# Side-chain swaps in a minibinder against a DUF2789 protein

The target is a DUF2789 domain-containing protein from Pseudomonadota, or possibly one domain of it: MQNHLRTLPELFAQLGLDETPEEFVRRHAPLAPDVALEEAPFWSDAQKAFLATELARDADWAILIDRLDARLRDAPDLPMH

The starting design is an 80-residue minibinder: SVEDLFKKLIRVFYRENSLDAVERAAEEIFRKYRISEREFEEGFEFAEAVYEQIDLEKEKRNFRYMMELLRRVFAEYLAQ

Structure prediction before any mutation:
């Protein structure tokens, strides 16, 4: 049985988005620190519901949603000491 | 499952943007679930699979730091 990790393009297909993750991030970054990703104004109501549900369920999509969130906020370098 | 526990750690990494937060979560998880060496290696393989998918250099570097931290925290857990 193949171990299949979900990918950002697959998340986009689920959301009904035709653009690449890179194009999406370019258009919408930066996301303000006080705005939750799933509440951003560029989502439809259906998209917001999907994101909120999958984050609350800690579902297979949750890591990818968190990765997209981080890209939209341009997370800083972490210290390695 | 061990995979689910490592998913929680990875989510802490992204949501908190803090290696300290990951360290505390890992210490709690390893102790609560009495993670064995075999189980750690299995969960670490999941983290490696996620790492291989990351194409942004900064994200990949930060994720590698988190994986190195998990090894160090687990080694300390075993020493106790």
């Amino acid at each position: 049985m193949q171990n299949h990790l979900r990918t950002l393009p697959e998340l986009f297909a689920q959301l009904g988005l035709d653009e690449t993750p890179e194009e999406f991030v370019r258009r919408h970054a930066p996301l303000a620190p006080d705005v939750a990703l799933e509440e951003a104004p560029f989502w439809s109501d259906a998209q917001k519901a999907f994101l909120a549900t999958e984050l609350a369920r800690d579902a297979d999509w949750a890591i990818l949603i968190d990765r997209l969130d981080a890209r939209l906020r341009d997370a800083p370098d972490l210290p390695m000491h | 499952s061990v995979e689910d526990l490592f998913k929680k750690l990875i989510r802490v990494f992204y949501r908190e943007n803090s290696l300290d937060a990951v360290e505390r979560a890992a210490e709690e998880i390893f102790r609560k679930y009495r993670i064995s060496e075999r189980e750690f290696e299995e969960g670490f393989e999941f983290a490696e699979a996620v790492y291989e998918q990351i194409d942004l250099e900064k994200e990949k570097r930060n994720f590698r730091y988190m994986m190195e931290l998990l090894r160090r925290v687990f080694a300390e857990y075993l020493a106790q």

The site on the target mixes charge and hydrophobic surface. It includes helical residues L55, A62, I63, D66, R67 and R71, loop residues L5 to T7 and D58 to D60, and the stretch from D74 to M80. All structures and binding outcomes here are model predictions, and experiments might show something different.

Each design is made from the baseline, the best design so far, and compared with it. Swaps always name binder residues.

## K8->M and I54->F

Binder K8 only grazes target D58, and I54 only grazes target R67. What happens when they become methionine and phenylalanine?

The design is a far poorer predicted binder, with no reliable placement on the target. Such faint original contacts do not explain the drop, and neither swap can be singled out. The starting design remains the baseline.

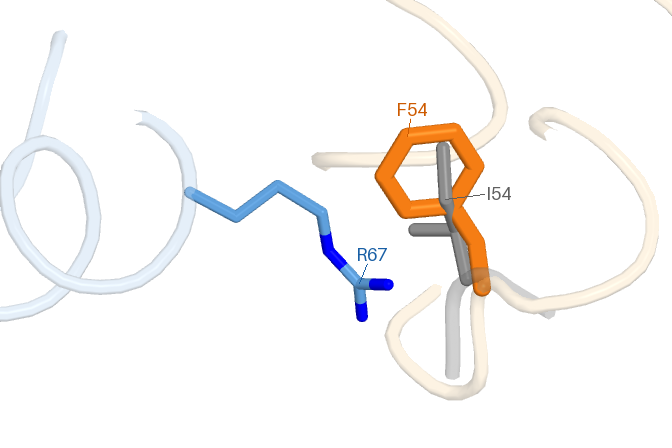
The I54->F swap near target R67, with the old side chain gray, the new one orange and target residues blue. Only one of the repeated predictions is pictured each time, with dashes for its possible hydrogen bonds; the text follows the consensus of the predictions, so the two can differ.

## R11->D

R11, in the binder's first helix, forms salt bridges with target D58 and D66, hydrogen-bonds to the L55 backbone and rests against A62. How does aspartate fare there?

It gives a far poorer predicted binder and is dropped. No dependable bound arrangement emerges. A short, negative side chain probably cannot span arginine's partners and would be repelled by the target's aspartates.

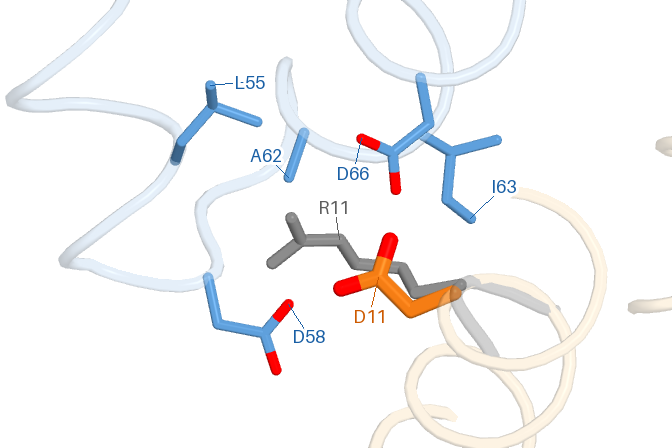
R11->D, laid onto the earlier design's pose, with target L55, D58, A62, I63 and D66.

## R11->T, F46->I and K58->M

Besides R11 and its salt bridges, this design changes F46, which lies against target L5 and I63, and K58, which pairs with target D74, bonds to the A75 backbone and contacts D77. What do the three swaps do?

Together they make a far poorer predicted binder, whose position is uncertain, and none is kept. Removing positive charge opposite two acidic patches is a plausible cause, though the effects cannot be separated here.

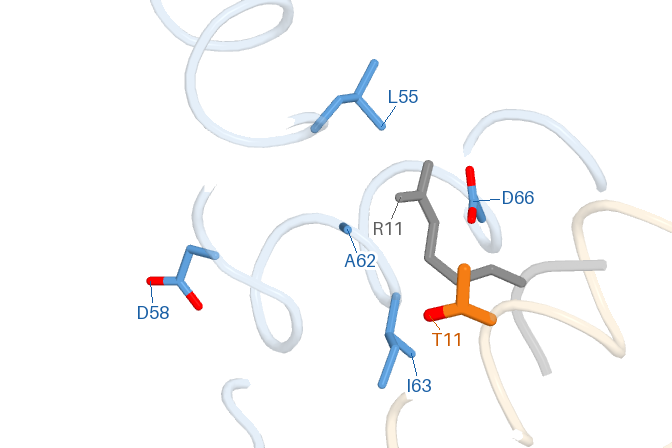
R11->T with target L55, D58, A62, I63 and D66.

## Q53->V and R61->V

Binder Q53 touches target L5 and hydrogen-bonds to the R6 backbone, while R61 forms a salt bridge with target D77. How does valine do at both positions?

This is a poorer predicted binder, so the baseline stands. V53 meets target T7, and V61 has no lasting partner. Binder K58 loses its bridge to target D74, while binder R15 gains one to D66 and binder E3 comes near the like-charged D60. Valine's side chain offers neither hydrogen bonds nor charge, which may account for the decline.

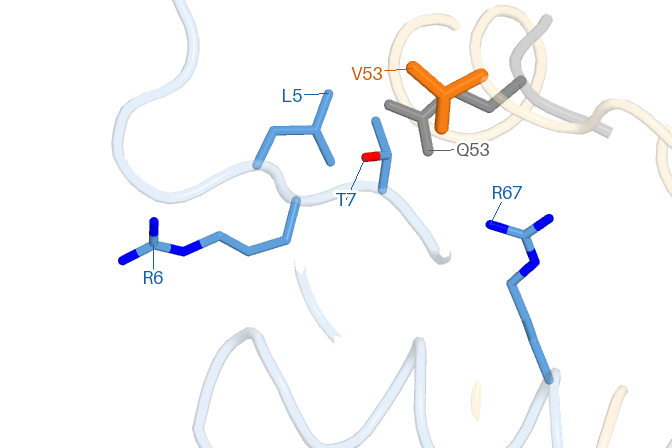
Q53->V with target L5, R6, T7 and R67.

## F13->E and E59->D

Binder F13 sits against target L78, and E59 forms salt bridges with target R67 and R71. What follows from charging the first and shortening the second?

The result is a far poorer predicted binder with no trustworthy pose, and it is set aside. Glutamate is an unlikely partner for leucine, and aspartate may fall short of the arginines. Either or both could be responsible.

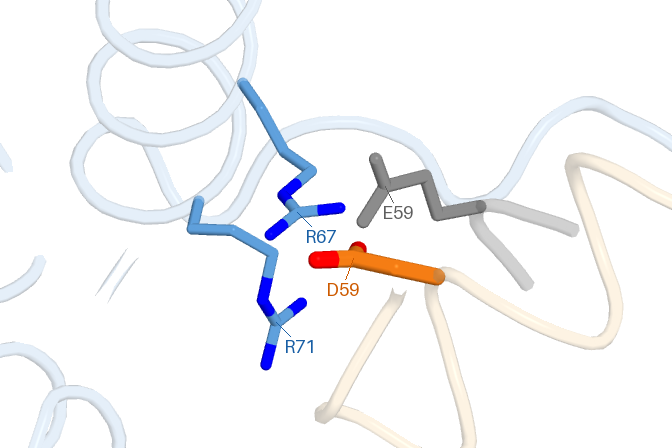
E59->D with target R67 and R71.

## Q53->Y

What if the only change is a tyrosine in place of Q53, the binder's link to target L5 and the R6 backbone?

The design is a poorer predicted binder and is not kept. Y53 lies against target L5 and T7, but the backbone hydrogen bond disappears, as does the bridge from binder K58 to target D74. As with valine, new surface contact does not seem to replace glutamine's bond.

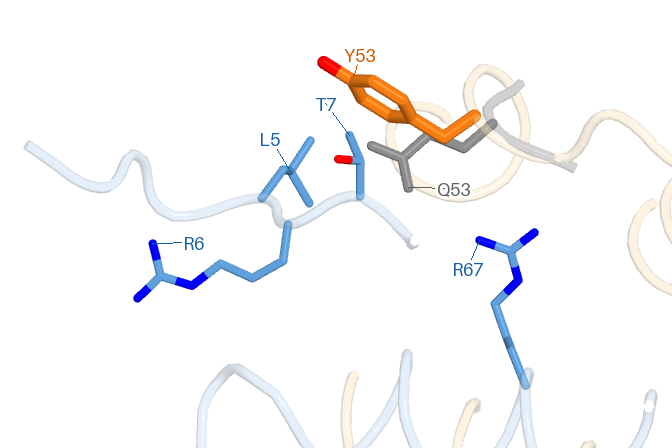
Q53->Y with target L5, R6, T7 and R67.

## L56->Q

L56, in a binder loop, leans on target R71. What does polar glutamine do in its place?

It makes an about equally good predicted binder, and the baseline keeps leucine. Q56 only brushes target R71, while binder V50 picks up contact with target L5. The leucine contact may matter little, or the gain elsewhere may offset it.

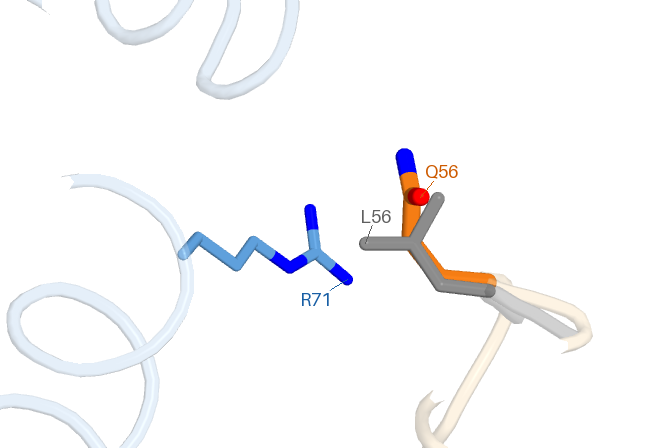
L56->Q beside target R71.

## R11->T

What happens when threonine alone replaces R11, which bridges to target D58 and D66?

The design is again a far poorer predicted binder, without a credible pose, and is discarded. This swap therefore suffices for a drop as severe as that of the earlier triple change. Threonine brings no negative charge, so losing arginine's reach and positive charge appears costly even without repulsion.

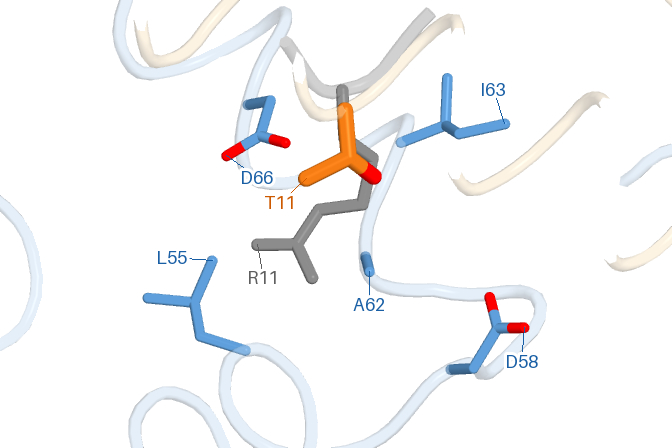
R11->T on its own, with target L55, D58, A62, I63 and D66.

## R11->W and L56->I

How does a large aromatic ring fare in R11's place between target D58 and D66, along with isoleucine for L56, the neighbor of target R71?

The pair yields a far poorer predicted binder that cannot be placed with confidence. Neither is kept. Since position 56 tolerates glutamine and position 11 has been sensitive, tryptophan is the likelier cause: it has bulk but cannot form salt bridges.

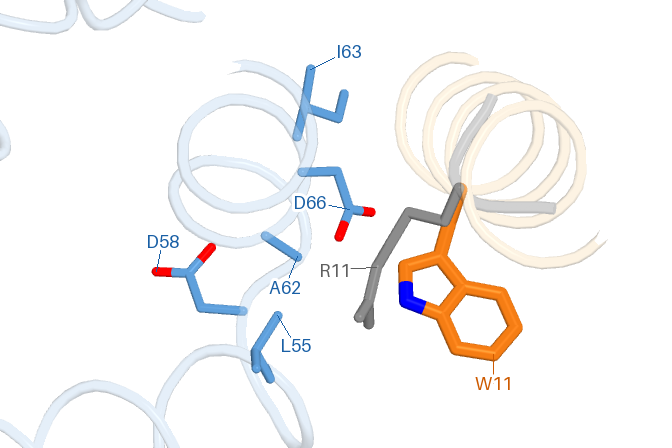
R11->W with target L55, D58, A62, I63 and D66.

## Q53->D and N62->K

Binder Q53 bonds to the target's R6 backbone. N62 bonds to the backbone of target P76 and L78 and nestles against D77 and L78. What if both become charged?

A poorer predicted binder results, leaving the baseline unchanged. D53 trades its old contacts for a salt bridge with target R67, and K62 retains the P76 bond and L78 contact but loses the L78 bond. Binder R15 gains a bridge to target D66, while binder K58 and A49 let go of target D74 and L5. The new charge pairs apparently do not repay these losses.

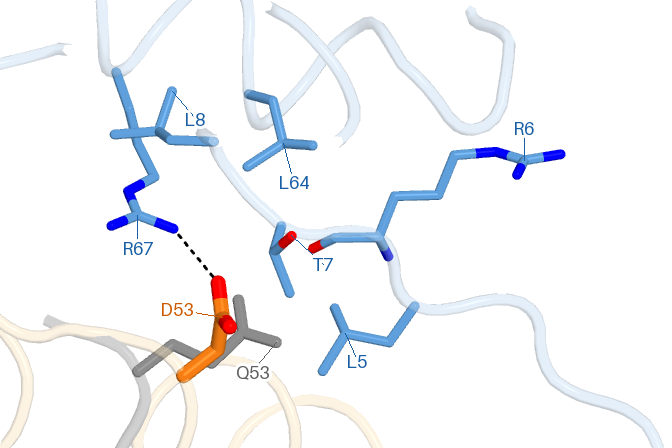
Q53->D with target L5, R6, T7, L8, L64 and R67.

## R11->H

Histidine can donate hydrogen bonds but is usually neutral. How does it do in place of R11, the partner of target L55, D58, A62 and D66?

It gives a poorer predicted binder and is dropped, though the decline is milder than with the other replacements. H11 hydrogen-bonds to target D66, which may preserve part of arginine's role. Elsewhere, binder K7 gains contact with target A59, and binder E59 loses its bridge to R71.

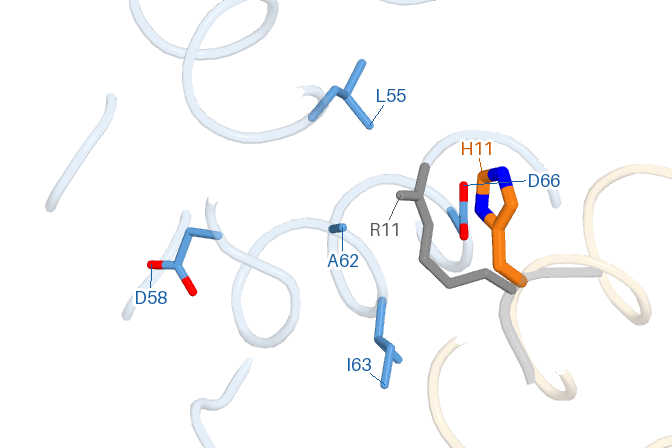
R11->H with target L55, D58, A62, I63 and D66.

## E59->Q

Binder E59 pairs with target R67 and R71. What happens with a side chain of similar shape but no charge?

The design is a poorer predicted binder, so glutamate stays. Q59 bonds to the target's A70 backbone and rests against A70 and R71. Binder K58 shifts its salt bridge from target D74 to D77, and binder A49 leaves target L5. Negative charge seems valuable opposite these arginines.

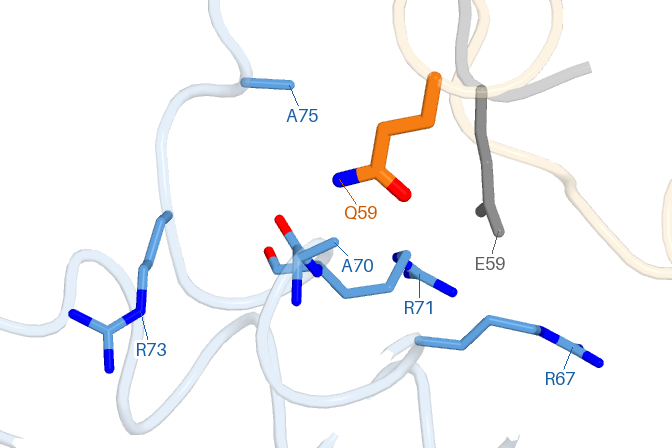
E59->Q with target R67, A70, R71, R73 and A75.

## L19->E, I54->V and Y65->F

Binder L19 contacts target L78, I54 skims R67, and Y65 lies against M80. How does the design respond to one new charge and two trimmed side chains?

It is a poorer predicted binder and is not carried forward. E19 only grazes target L78 and P79, while V54 and F65 behave much like their predecessors. Binder L56 loses target R71, although binder V50 gains L5 and N62 bonds to D77. Weaker hydrophobic cover of L78 is a possible cause, but it is not isolated.

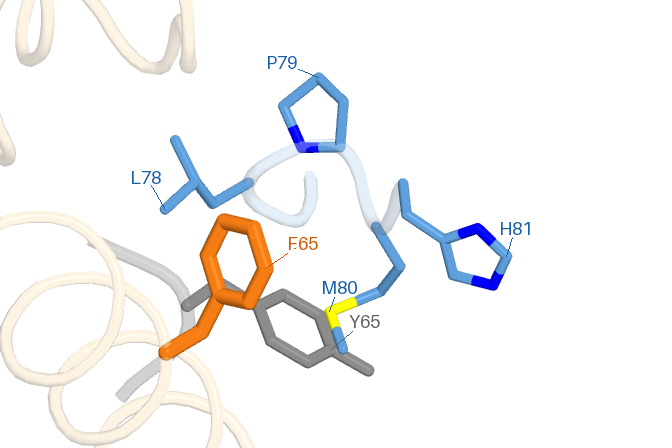
Y65->F with target L78, P79, M80 and H81.

## I54->D, K58->I and N62->E

Binder I54 sits at the edge of target R67, while K58 and N62 hold the target's D74 to L78 stretch through a salt bridge and backbone bonds. What do these three swaps bring?

They produce a far poorer predicted binder with no convincing pose, and all are discarded. Removing lysine and adding acid near target D74 and D77 probably makes the charges incompatible, though position 54 may contribute too.

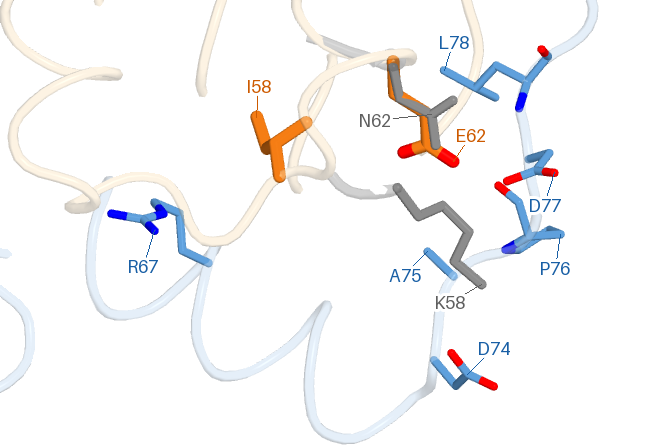
N62->E and K58->I, laid onto the earlier design's pose, with target R67, D74, A75, P76, D77 and L78.

## N17->Q and F46->L

Binder N17, in a loop, brushes target A75, P76 and L78, while F46 lies against target L5 and I63. What comes of lengthening one and shrinking the other?

This design is a better predicted binder and becomes the baseline. Q17 settles against target A75, perhaps thanks to its extra length. L46 only skims target L5, and binder A49 loses contact with it. The contacts thus explain the gain only partly, and neither swap can claim it alone.

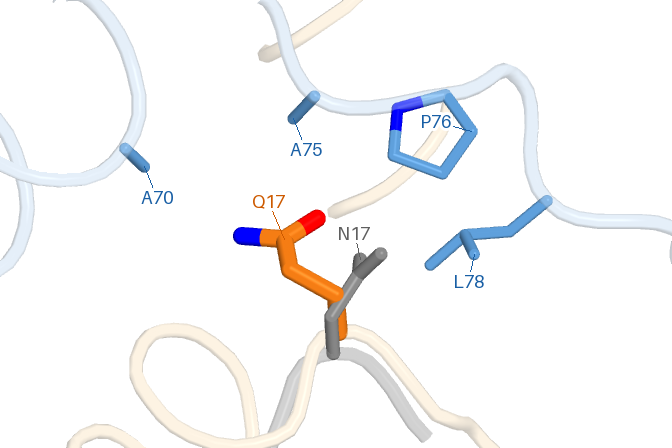
N17->Q with target A70, A75, P76 and L78.

## K58->R and E59->D

In the new baseline, binder K58 engages target D74, A75 and D77, and E59 pairs with target R67. What happens when both keep their charges but change shape?

The design is a poorer predicted binder, and both swaps are dropped. R58 holds only target A75, and D59 just grazes R71, so their salt bridges are gone. Binder R15 and Q17 also lose contacts, while R11 and Q53 gain some. Geometry appears to matter as well as charge.

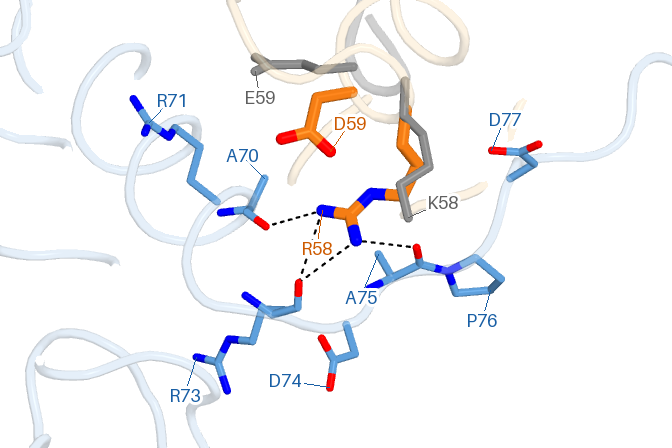
K58->R and E59->D with target A70, R71, R73, D74, A75, P76 and D77.

## K7->R

Binder K7, in the first helix, forms a salt bridge with target D60 and touches A59 and I63. How does arginine compare?

It makes a better predicted binder and joins Q17 and L46 in the baseline. R7 bridges to target D58 instead, lies along it and bonds to its backbone, while keeping A59 and I63. Binder V50 also reaches target I63. Arginine's broad tip, rich in hydrogen-bond donors, probably suits this acidic loop.

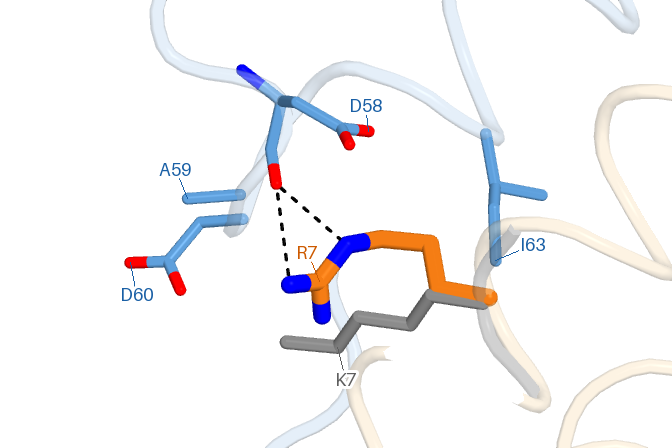
K7->R with target D58, A59, D60 and I63.

## F13->L, V50->I and Y65->H

Binder F13 meets target L78, V50 meets I63, and Y65 meets M80. What is the effect of reshaping all three?

The combination is a better predicted binder and becomes the baseline. L13 only brushes target L78, but I50 covers both L5 and I63, and H65 keeps M80 while bonding to the L78 backbone. Binder R11 and N62 gain contact with target I63 and D77, while Q53 loses T7. Fuller packing and the added bond may both help, though no swap is tested alone.

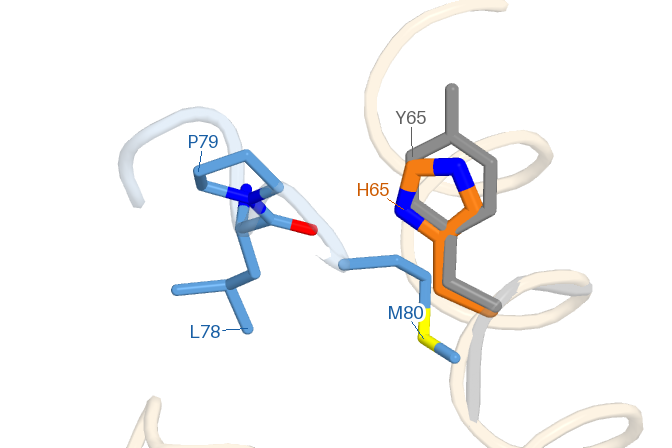
Y65->H with target L78, P79 and M80.

## The resulting design

The best design overall carries K7->R, F13->L, N17->Q, F46->L, V50->I and Y65->H. It is a far better predicted binder than the start, with a confidently modelled interface.

Its sequence is: SVEDLFRKLIRVLYREQSLDAVERAAEEIFRKYRISEREFEEGFELAEAIYEQIDLEKEKRNFRHMMELLRRVFAEYLAQ

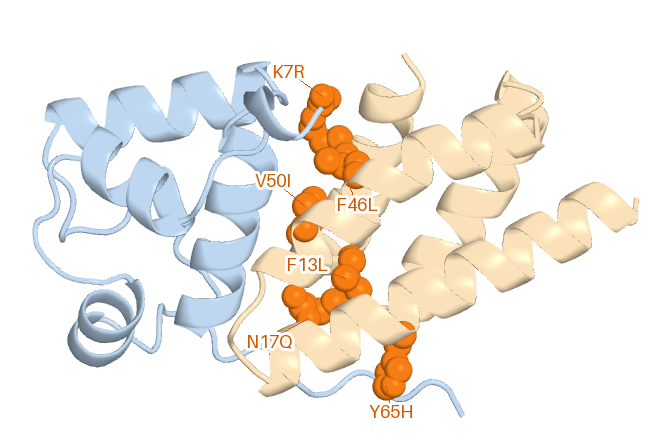
The whole final complex, with the target pale blue, the binder pale orange and the side chains that differ from the start as orange spheres.

## What does this target want from a binder?

The predictions favor long, positive side chains facing target D58 and D66. The clearest case is binder R11, where every replacement tried fares worse. Arginine is also preferred to lysine at binder position 7, where it bonds to the backbone of target D58 and A59 in the final model.

Opposite target R67 and R71, the predictions favor glutamate at binder position 59, with D55 also pairing with R71. Along target D74 to M80, they favor binder K58 and R61 for charge and N62 and H65 for backbone bonds, although these positions are only tested in combinations. Binder Q53 supplies another backbone bond, to target R6, that none of its replacements preserves.

The favored design also covers the hydrophobic patches, with binder I10 and I50 on target I63, I50 on L5, and L19 on L78 and M80. Binder position 56 tolerates glutamine, and 13 and 46 accept leucine in the combinations tried.

The predictions argue against removing R11, neutralizing or shortening E59, adding acidic residues near the target's aspartates or L78, and giving up backbone hydrogen bonds for extra bulk.